Scientist: The target is the toxin HicA from Candidatus Buchananbacteria, with this sequence: MGHYANVKSKKFIRFLKALANKNPDLELSGGGRHPYKLACIHNGESIPIPSGHAEINKHIVKDIKDYLVEWGICSEEYFDNSV

The starting design is a 90-residue minibinder: MSDERKERVAELVDAAFARFGLSPEERERAQRELRERLARVGPDDPRQVIREALRVANRELGPDRGGLLSPEETRAVFALRAEIRRLLAQ

Modelled complex:
Amino acid sequence: MGHYANVKSKKFIRFLKALANKNPDLELSGGGRHPYKLACIHNGESIPIPSGHAEINKHIVKDIKDYLVEWGICSEEYFDNSV
Amino acid sequence: MSDERKERVAELVDAAFARFGLSPEERERAQRELRERLARVGPDDPRQVIREALRVANRELGPDRGGLLSPEETRAVFALRAEIRRLLAQ
């Protein structure tokens, strides 16, 4: 699919921050001196969020969606409508 | 993965739907879709079984049925995920 082509890193991080603000079971840490990391409070699972490029690789965006769905943060449809 | 294990996964998801008060019609529709999705998953791909099950569960739970989940709904989906992982590890 052509989904998630041209996803901008800053916009995506802003979206993840908004999700974490709305759902206390999701934690977004890092920034500044440390890479961003998205984590589920319930099981200690986490995934790094790349920030070294203007755009995020579409396969990484899809992986992050799959984690958010598996962790019960949002549906696939919510993610697709927001990214 | 046998059809039997996929059926047991579908039963776990249905038990969650019953706990959240989905109507019999909603449960039947969701189960039909879930079984169709699971039928497309290969024989040795338990991670994909979990993903498909949780995609259906996320869509059917919560006020928007496919939107942002509440903390209570999130915990329920996460507990379901753990139950499915235990089932598939046997």

Where does it sit?

Colleague: It covers the target's loop from Gly72 to Ser75, the acidic helix residues Asp66, Glu70 and Glu76 on either side, and patches around Asn23 and His42. All structures and changes in binding here are computed, and none has been checked by experiment.

Scientist: The first step is Leu12→Arg + Ala57→Ile + Glu73→Gln, in binder helices 1, 3 and 4. None of the old residues steadily touches the target.

Colleague: Predicted affinity is higher, and this becomes the baseline. The new residues make no steady contact either, and small packing shifts elsewhere don't explain the gain.

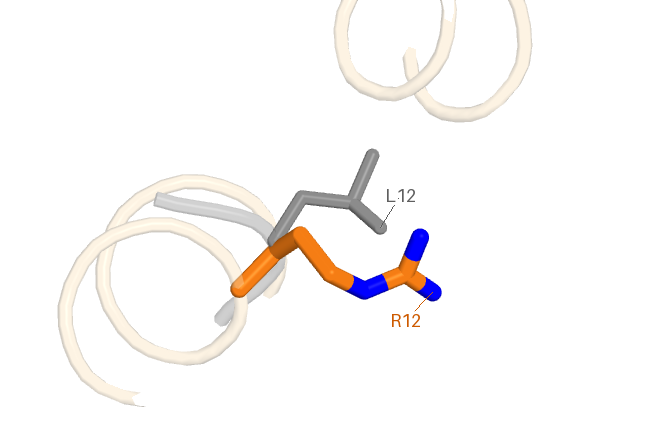
Leu12→Arg, with the old side chain gray and the new one orange; target residues, blue in close-ups, are too distant to appear here. Dashes in these pictures mark polar contacts in a single prediction; a bond that most other predictions lack is treated as absent in the text.

Scientist: What about Arg37→Met + Arg51→Tyr? Arg37 in helix 2 grazes target Glu76, and Arg51 in helix 3 forms a salt bridge with target Glu70.

Colleague: Predicted binding is much weaker, and the binder can't be placed reliably. Tyrosine cannot replace the charge pairing with Glu70, a plausible cause, though either edit could contribute.

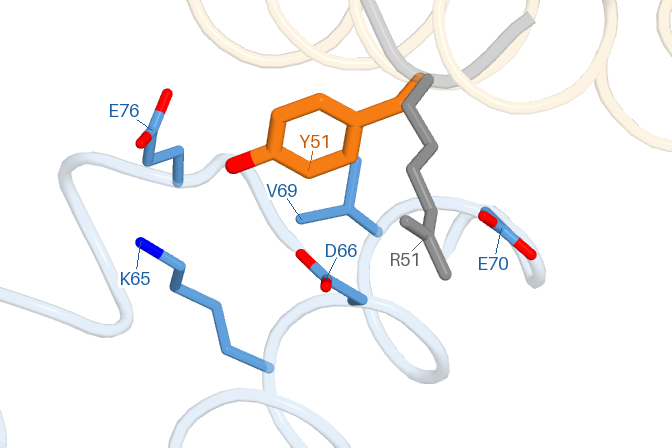
Arg51→Tyr, overlaid on the earlier pose, near target Asp66, Val69 and Glu70.

Scientist: Next is Arg37→Lys + Arg55→Glu + Asn58→Ser. In helix 3, Arg55 pairs with target Asp66 and Glu76, while Asn58 hydrogen-bonds to the backbone of target Val69 and Cys74.

Colleague: The calculation strongly disfavors it and leaves the arrangement uncertain. Glutamate might repel those acids, and serine may be too short for the backbone bonds, but the effects aren't separated.

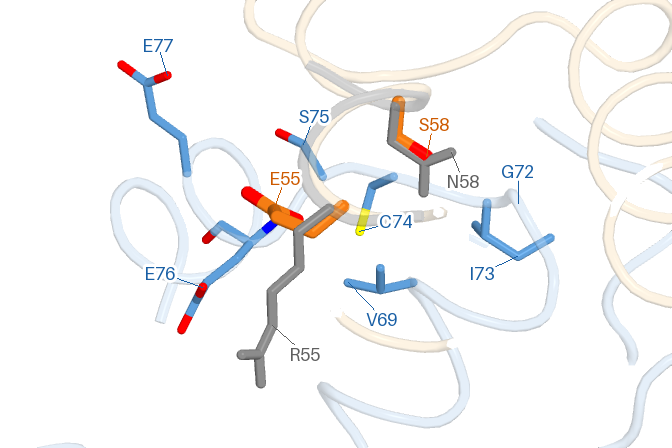
Arg55→Glu + Asn58→Ser beside target Val69, Cys74 and Glu76.

Scientist: And Arg51→Leu + Leu69→Phe + Val77→Ile? Arg51 pairs with target Glu70. Leu69, in the binder's loop, lies against target Gly72 and Cys74, and Val77 in helix 4 also meets Gly72.

Colleague: Predicted affinity is much lower. Leu51 touches target Asp66 and Glu70 without a salt bridge, Phe69 spreads along the target loop, and Ile77 stays on Gly72. Binder Asn58 loses its bond to Cys74. Lost polar contacts may outweigh the added packing, though no single edit can be blamed.

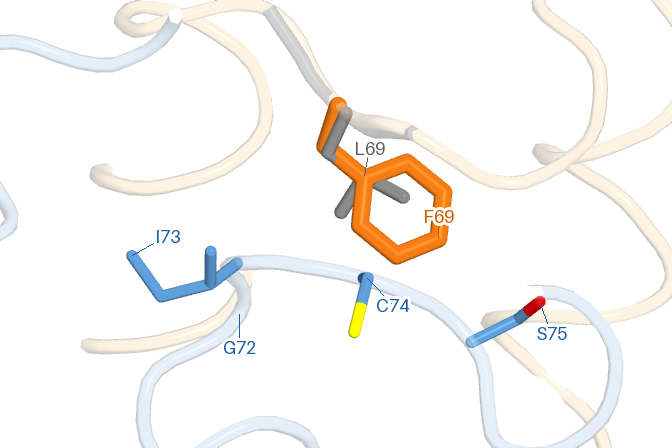
Leu69→Phe against target Gly72, Ile73, Cys74 and Ser75.

Scientist: What does Phe78→His do? This helix 4 residue rests against target His42 and Asn43.

Colleague: It makes predicted binding far weaker. Histidine keeps both neighbors and adds target Cys40, while binder Arg59 loses contact with target Glu77. The patch is still occupied, so I suspect it suits a more hydrophobic side chain.

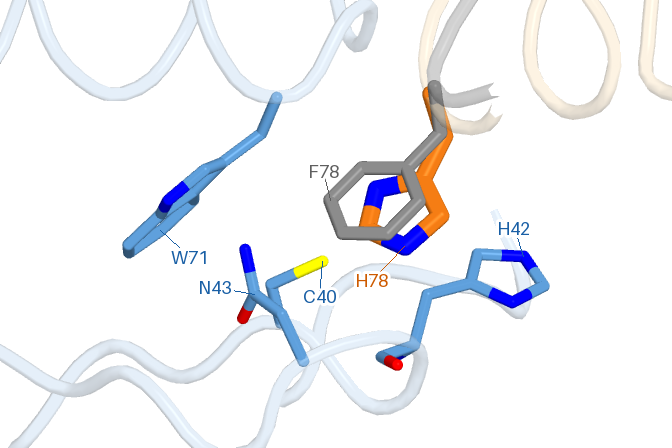
Phe78→His among target Cys40, His42, Asn43 and Trp71.

Scientist: Then comes Leu68→Phe + Arg75→Ala. Loop residue Leu68 touches target Lys22 and Tyr78. Arg75 in helix 4 pairs with target Asp25 and leans on His42.

Colleague: That is heavily disfavored by the calculation, with no dependable placement. Alanine gives up the salt bridge and phenylalanine may fit poorly, so either could be responsible.

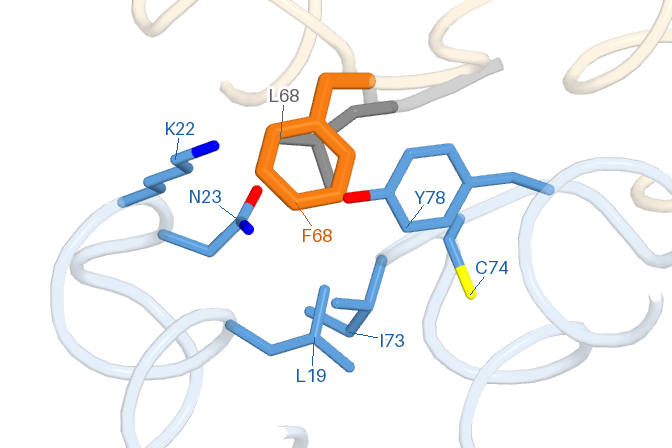
Leu68→Phe near target Leu19, Lys22 and Tyr78.

Scientist: How about Leu68→Asn + Pro71→Arg? That changes the same leucine, plus the proline early in helix 4 that sits against target Asn23 and Pro24.

Colleague: Predicted affinity is far lower, and the complex is poorly defined. Losing leucine's nonpolar surface, proline's rigidity or both could unsettle this stretch of the binder.

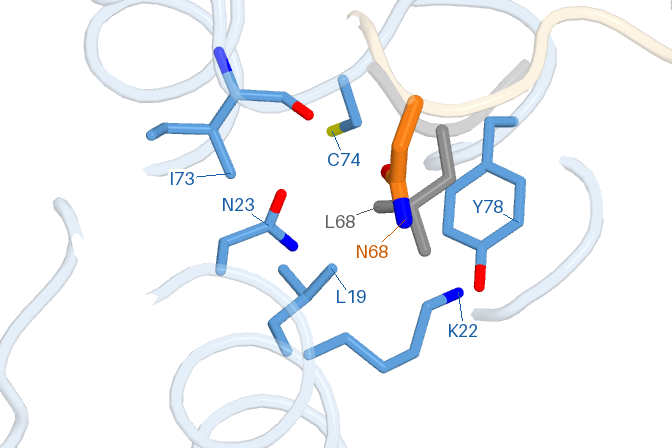
Leu68→Asn near target Lys22, Asn23 and Tyr78.

Scientist: Consider Arg55→Gln + Gly67→Leu + Val77→Phe. Arg55 bridges to target Asp66 and Glu76, loop residue Gly67 shares a backbone hydrogen bond with target Ser75, and Val77 meets target Gly72.

Colleague: Binding is predicted to be much weaker, and no trustworthy structure emerges. Lost charge, a less flexible loop and crowding at Gly72 are all possible causes.

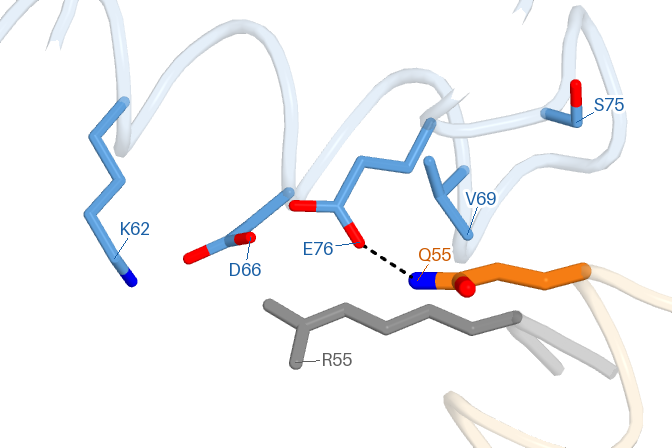
Arg55→Gln beside target Lys62, Asp66 and Glu76.

Scientist: And Arg55→His alone? Besides its salt bridges, the arginine lies near the like charges of target Lys62 and Lys65.

Colleague: The calculation disfavors it by a wide margin. Histidine touches target Val69 and Glu76, but the salt bridges vanish, along with some packing elsewhere. Reaching the acids seems to matter more than avoiding the lysines.

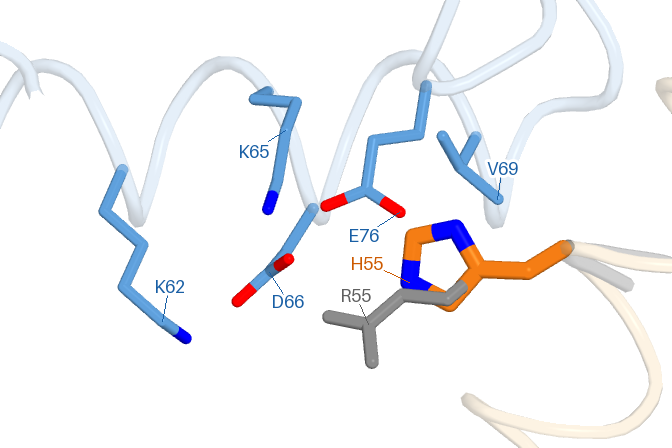
Arg55→His with target Lys62, Lys65, Asp66, Val69 and Glu76.

Scientist: What happens with Pro71→Leu, at the contact with target Asn23 and Pro24?

Colleague: Predicted binding is far weaker, with the binder's position unresolved. This step isolates the proline, whose compact ring may both fit that surface and shape the start of helix 4.

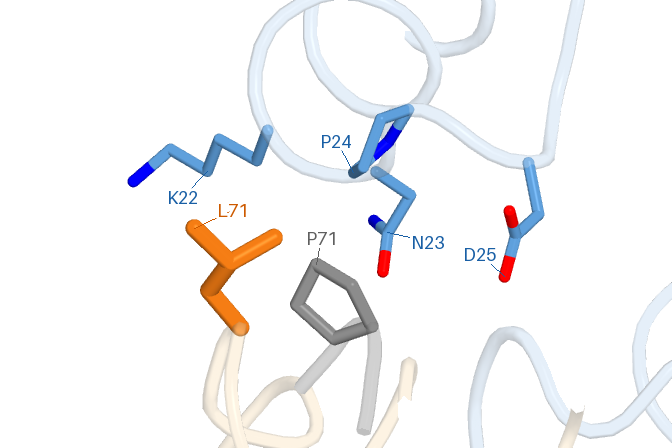
Pro71→Leu facing target Lys22, Asn23, Pro24 and Asp25.

Scientist: What about Phe78→Ile, replacing the ring that rests on target His42 and Asn43?

Colleague: Predicted affinity is higher, so the edit joins the baseline. Isoleucine contacts target His42 and Trp71, and binder Arg81 gains a salt bridge with target Glu70. Together with the histidine result, this suggests that the patch suits a compact hydrophobic group and needs no ring.

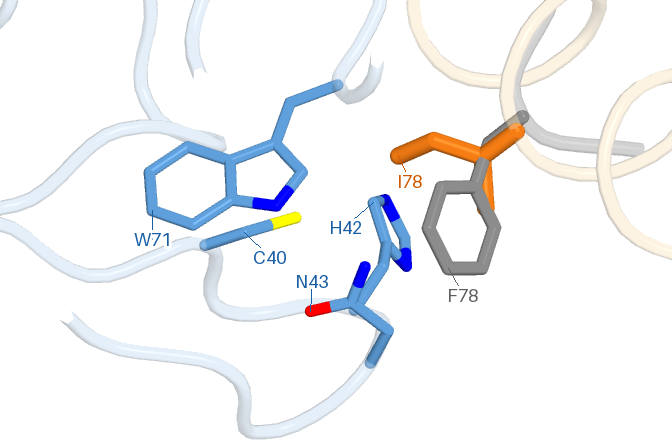
Phe78→Ile among target Cys40, His42, Asn43 and Trp71.

Scientist: Next is Arg51→Gln + Leu68→Tyr + Ile78→Gln. Arg51 now pairs with target Asp66 and Glu70, Leu68 touches target Tyr78, and binder Ile78 meets target His42 and Trp71.

Colleague: It is strongly disfavored by the calculation, which settles on no clear complex. A charge disappears and both hydrophobic positions become more polar, any of which might account for it.

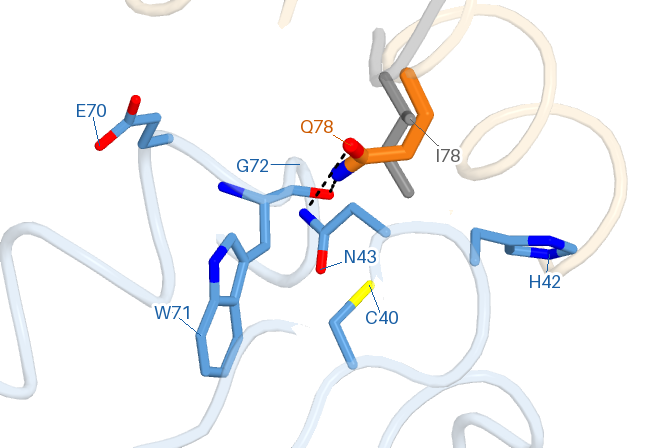
Ile78→Gln near target Cys40, His42 and Trp71.

Scientist: And Arg5→Gln, in helix 1, where there is no lasting target contact?

Colleague: Predicted affinity is essentially unchanged, and the baseline keeps Arg5. Glutamine doesn't engage the target either, which fits a position away from the interface.

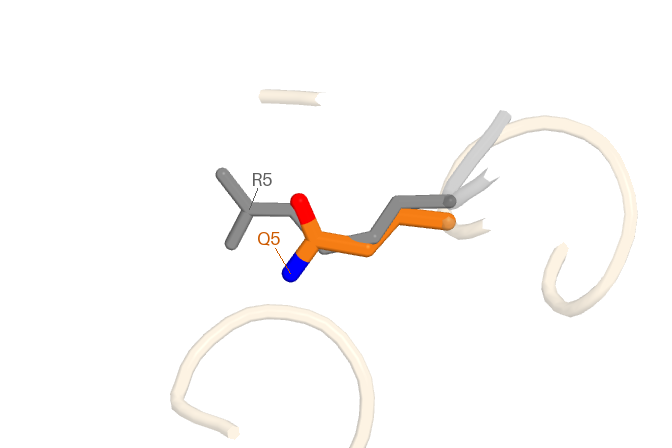
Arg5→Gln, with no target residue near enough to show.

Scientist: How does Ile50→Val + Pro63→Ala fare? Both are in helix 3, without steady target contacts.

Colleague: Predicted binding is stronger, and both edits enter the baseline. Neither new residue holds on to the target, so contacts offer no explanation. An effect on the helix itself is conceivable, since alanine generally suits helices better than proline.

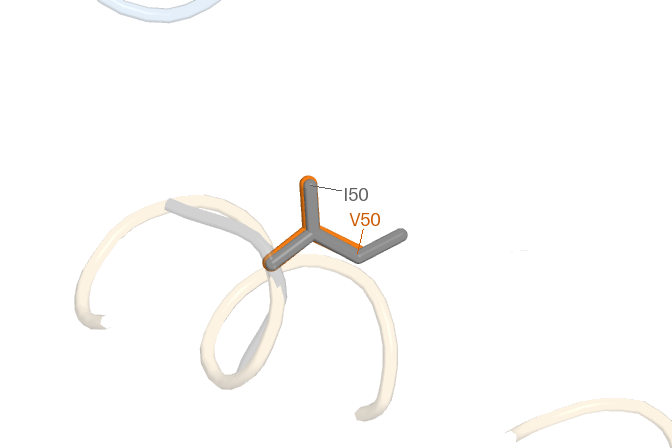
Ile50→Val, with no target residue near enough to show.

Scientist: Take Arg47→Asn + Asn58→Trp, also in helix 3. Arg47 has no regular target partner, while Asn58 bonds to the backbone of target Val69 and Cys74.

Colleague: Predicted affinity is much lower, and the binding geometry is uncertain. Bulky tryptophan probably can't reproduce those bonds, although the edit at 47 can't be excluded.

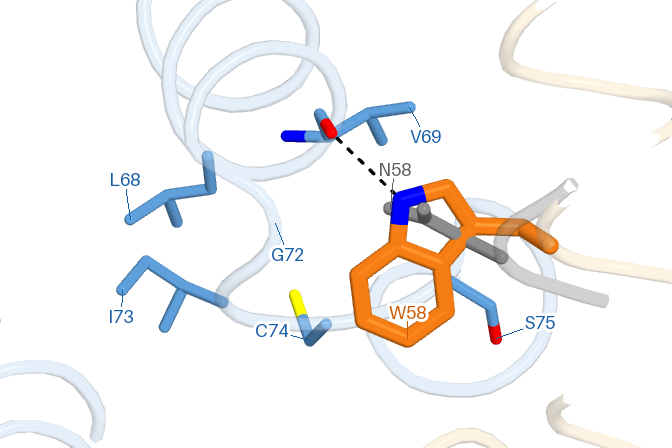
Asn58→Trp beside target Val69, Cys74 and Ser75.

Scientist: And Val77→Leu, where valine lies against target Gly72?

Colleague: The calculation disfavors it sharply. Leucine still touches Gly72, but contacts shift at binder Asn58 and Ile78, and Arg55 loses its packing against target Glu76. The longer side chain may disturb a close fit.

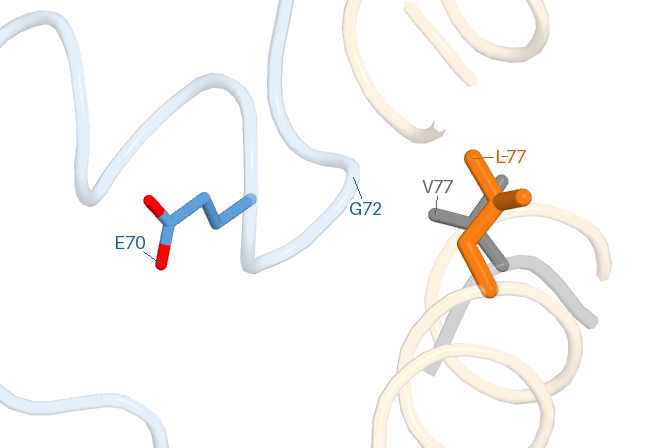
Val77→Leu next to target Glu70 and Gly72.

Scientist: Which design is best overall?

Colleague: The one carrying Leu12→Arg + Ile50→Val + Ala57→Ile + Pro63→Ala + Glu73→Gln + Phe78→Ile, whose predicted affinity is far higher than the starting design's: MSDERKERVAERVDAAFARFGLSPEERERAQRELRERLARVGPDDPRQVVREALRVINRELGADRGGLLSPEQTRAVIALRAEIRRLLAQ

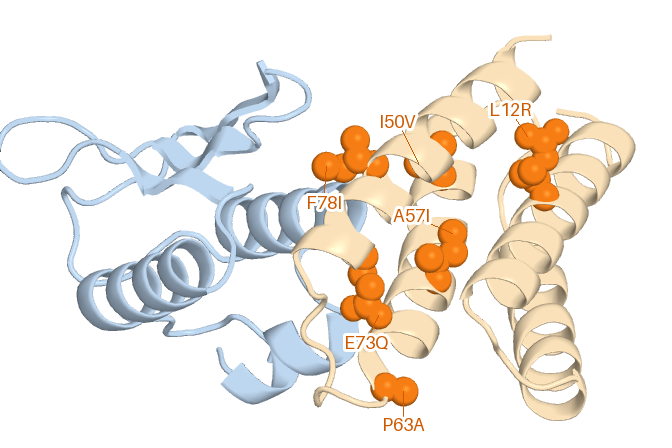
The final complex, with the target pale blue, the binder pale orange and side chains that differ from the start as orange spheres.

Scientist: So what does this target want from a binder?

Colleague: The predictions favor long, positive side chains facing its acids. Binder Arg51 and Arg55 cover target Asp66, Glu70 and Glu76, Arg75 meets target Asp25, and Arg81 and Arg85 reach target Glu45. Of these, only Arg55 is tested alone.

Along the target's loop, the favored design makes hydrogen bonds to the backbone through the side chains of binder Asn58 and Thr74 and the backbones of Gly67 and Leu69. Around them it uses modestly sized nonpolar residues: leucines at 54, 68 and 69, proline at 71, valine at 77 and isoleucine at 78.

The predictions argue against histidine at binder 55 or 78 and leucine at 71 or 77. Less directly, combined edits warn against replacing Arg51, Asn58 or Leu68. Positions outside the interface are worth exploring too, since most of the retained edits make no steady contact with the target.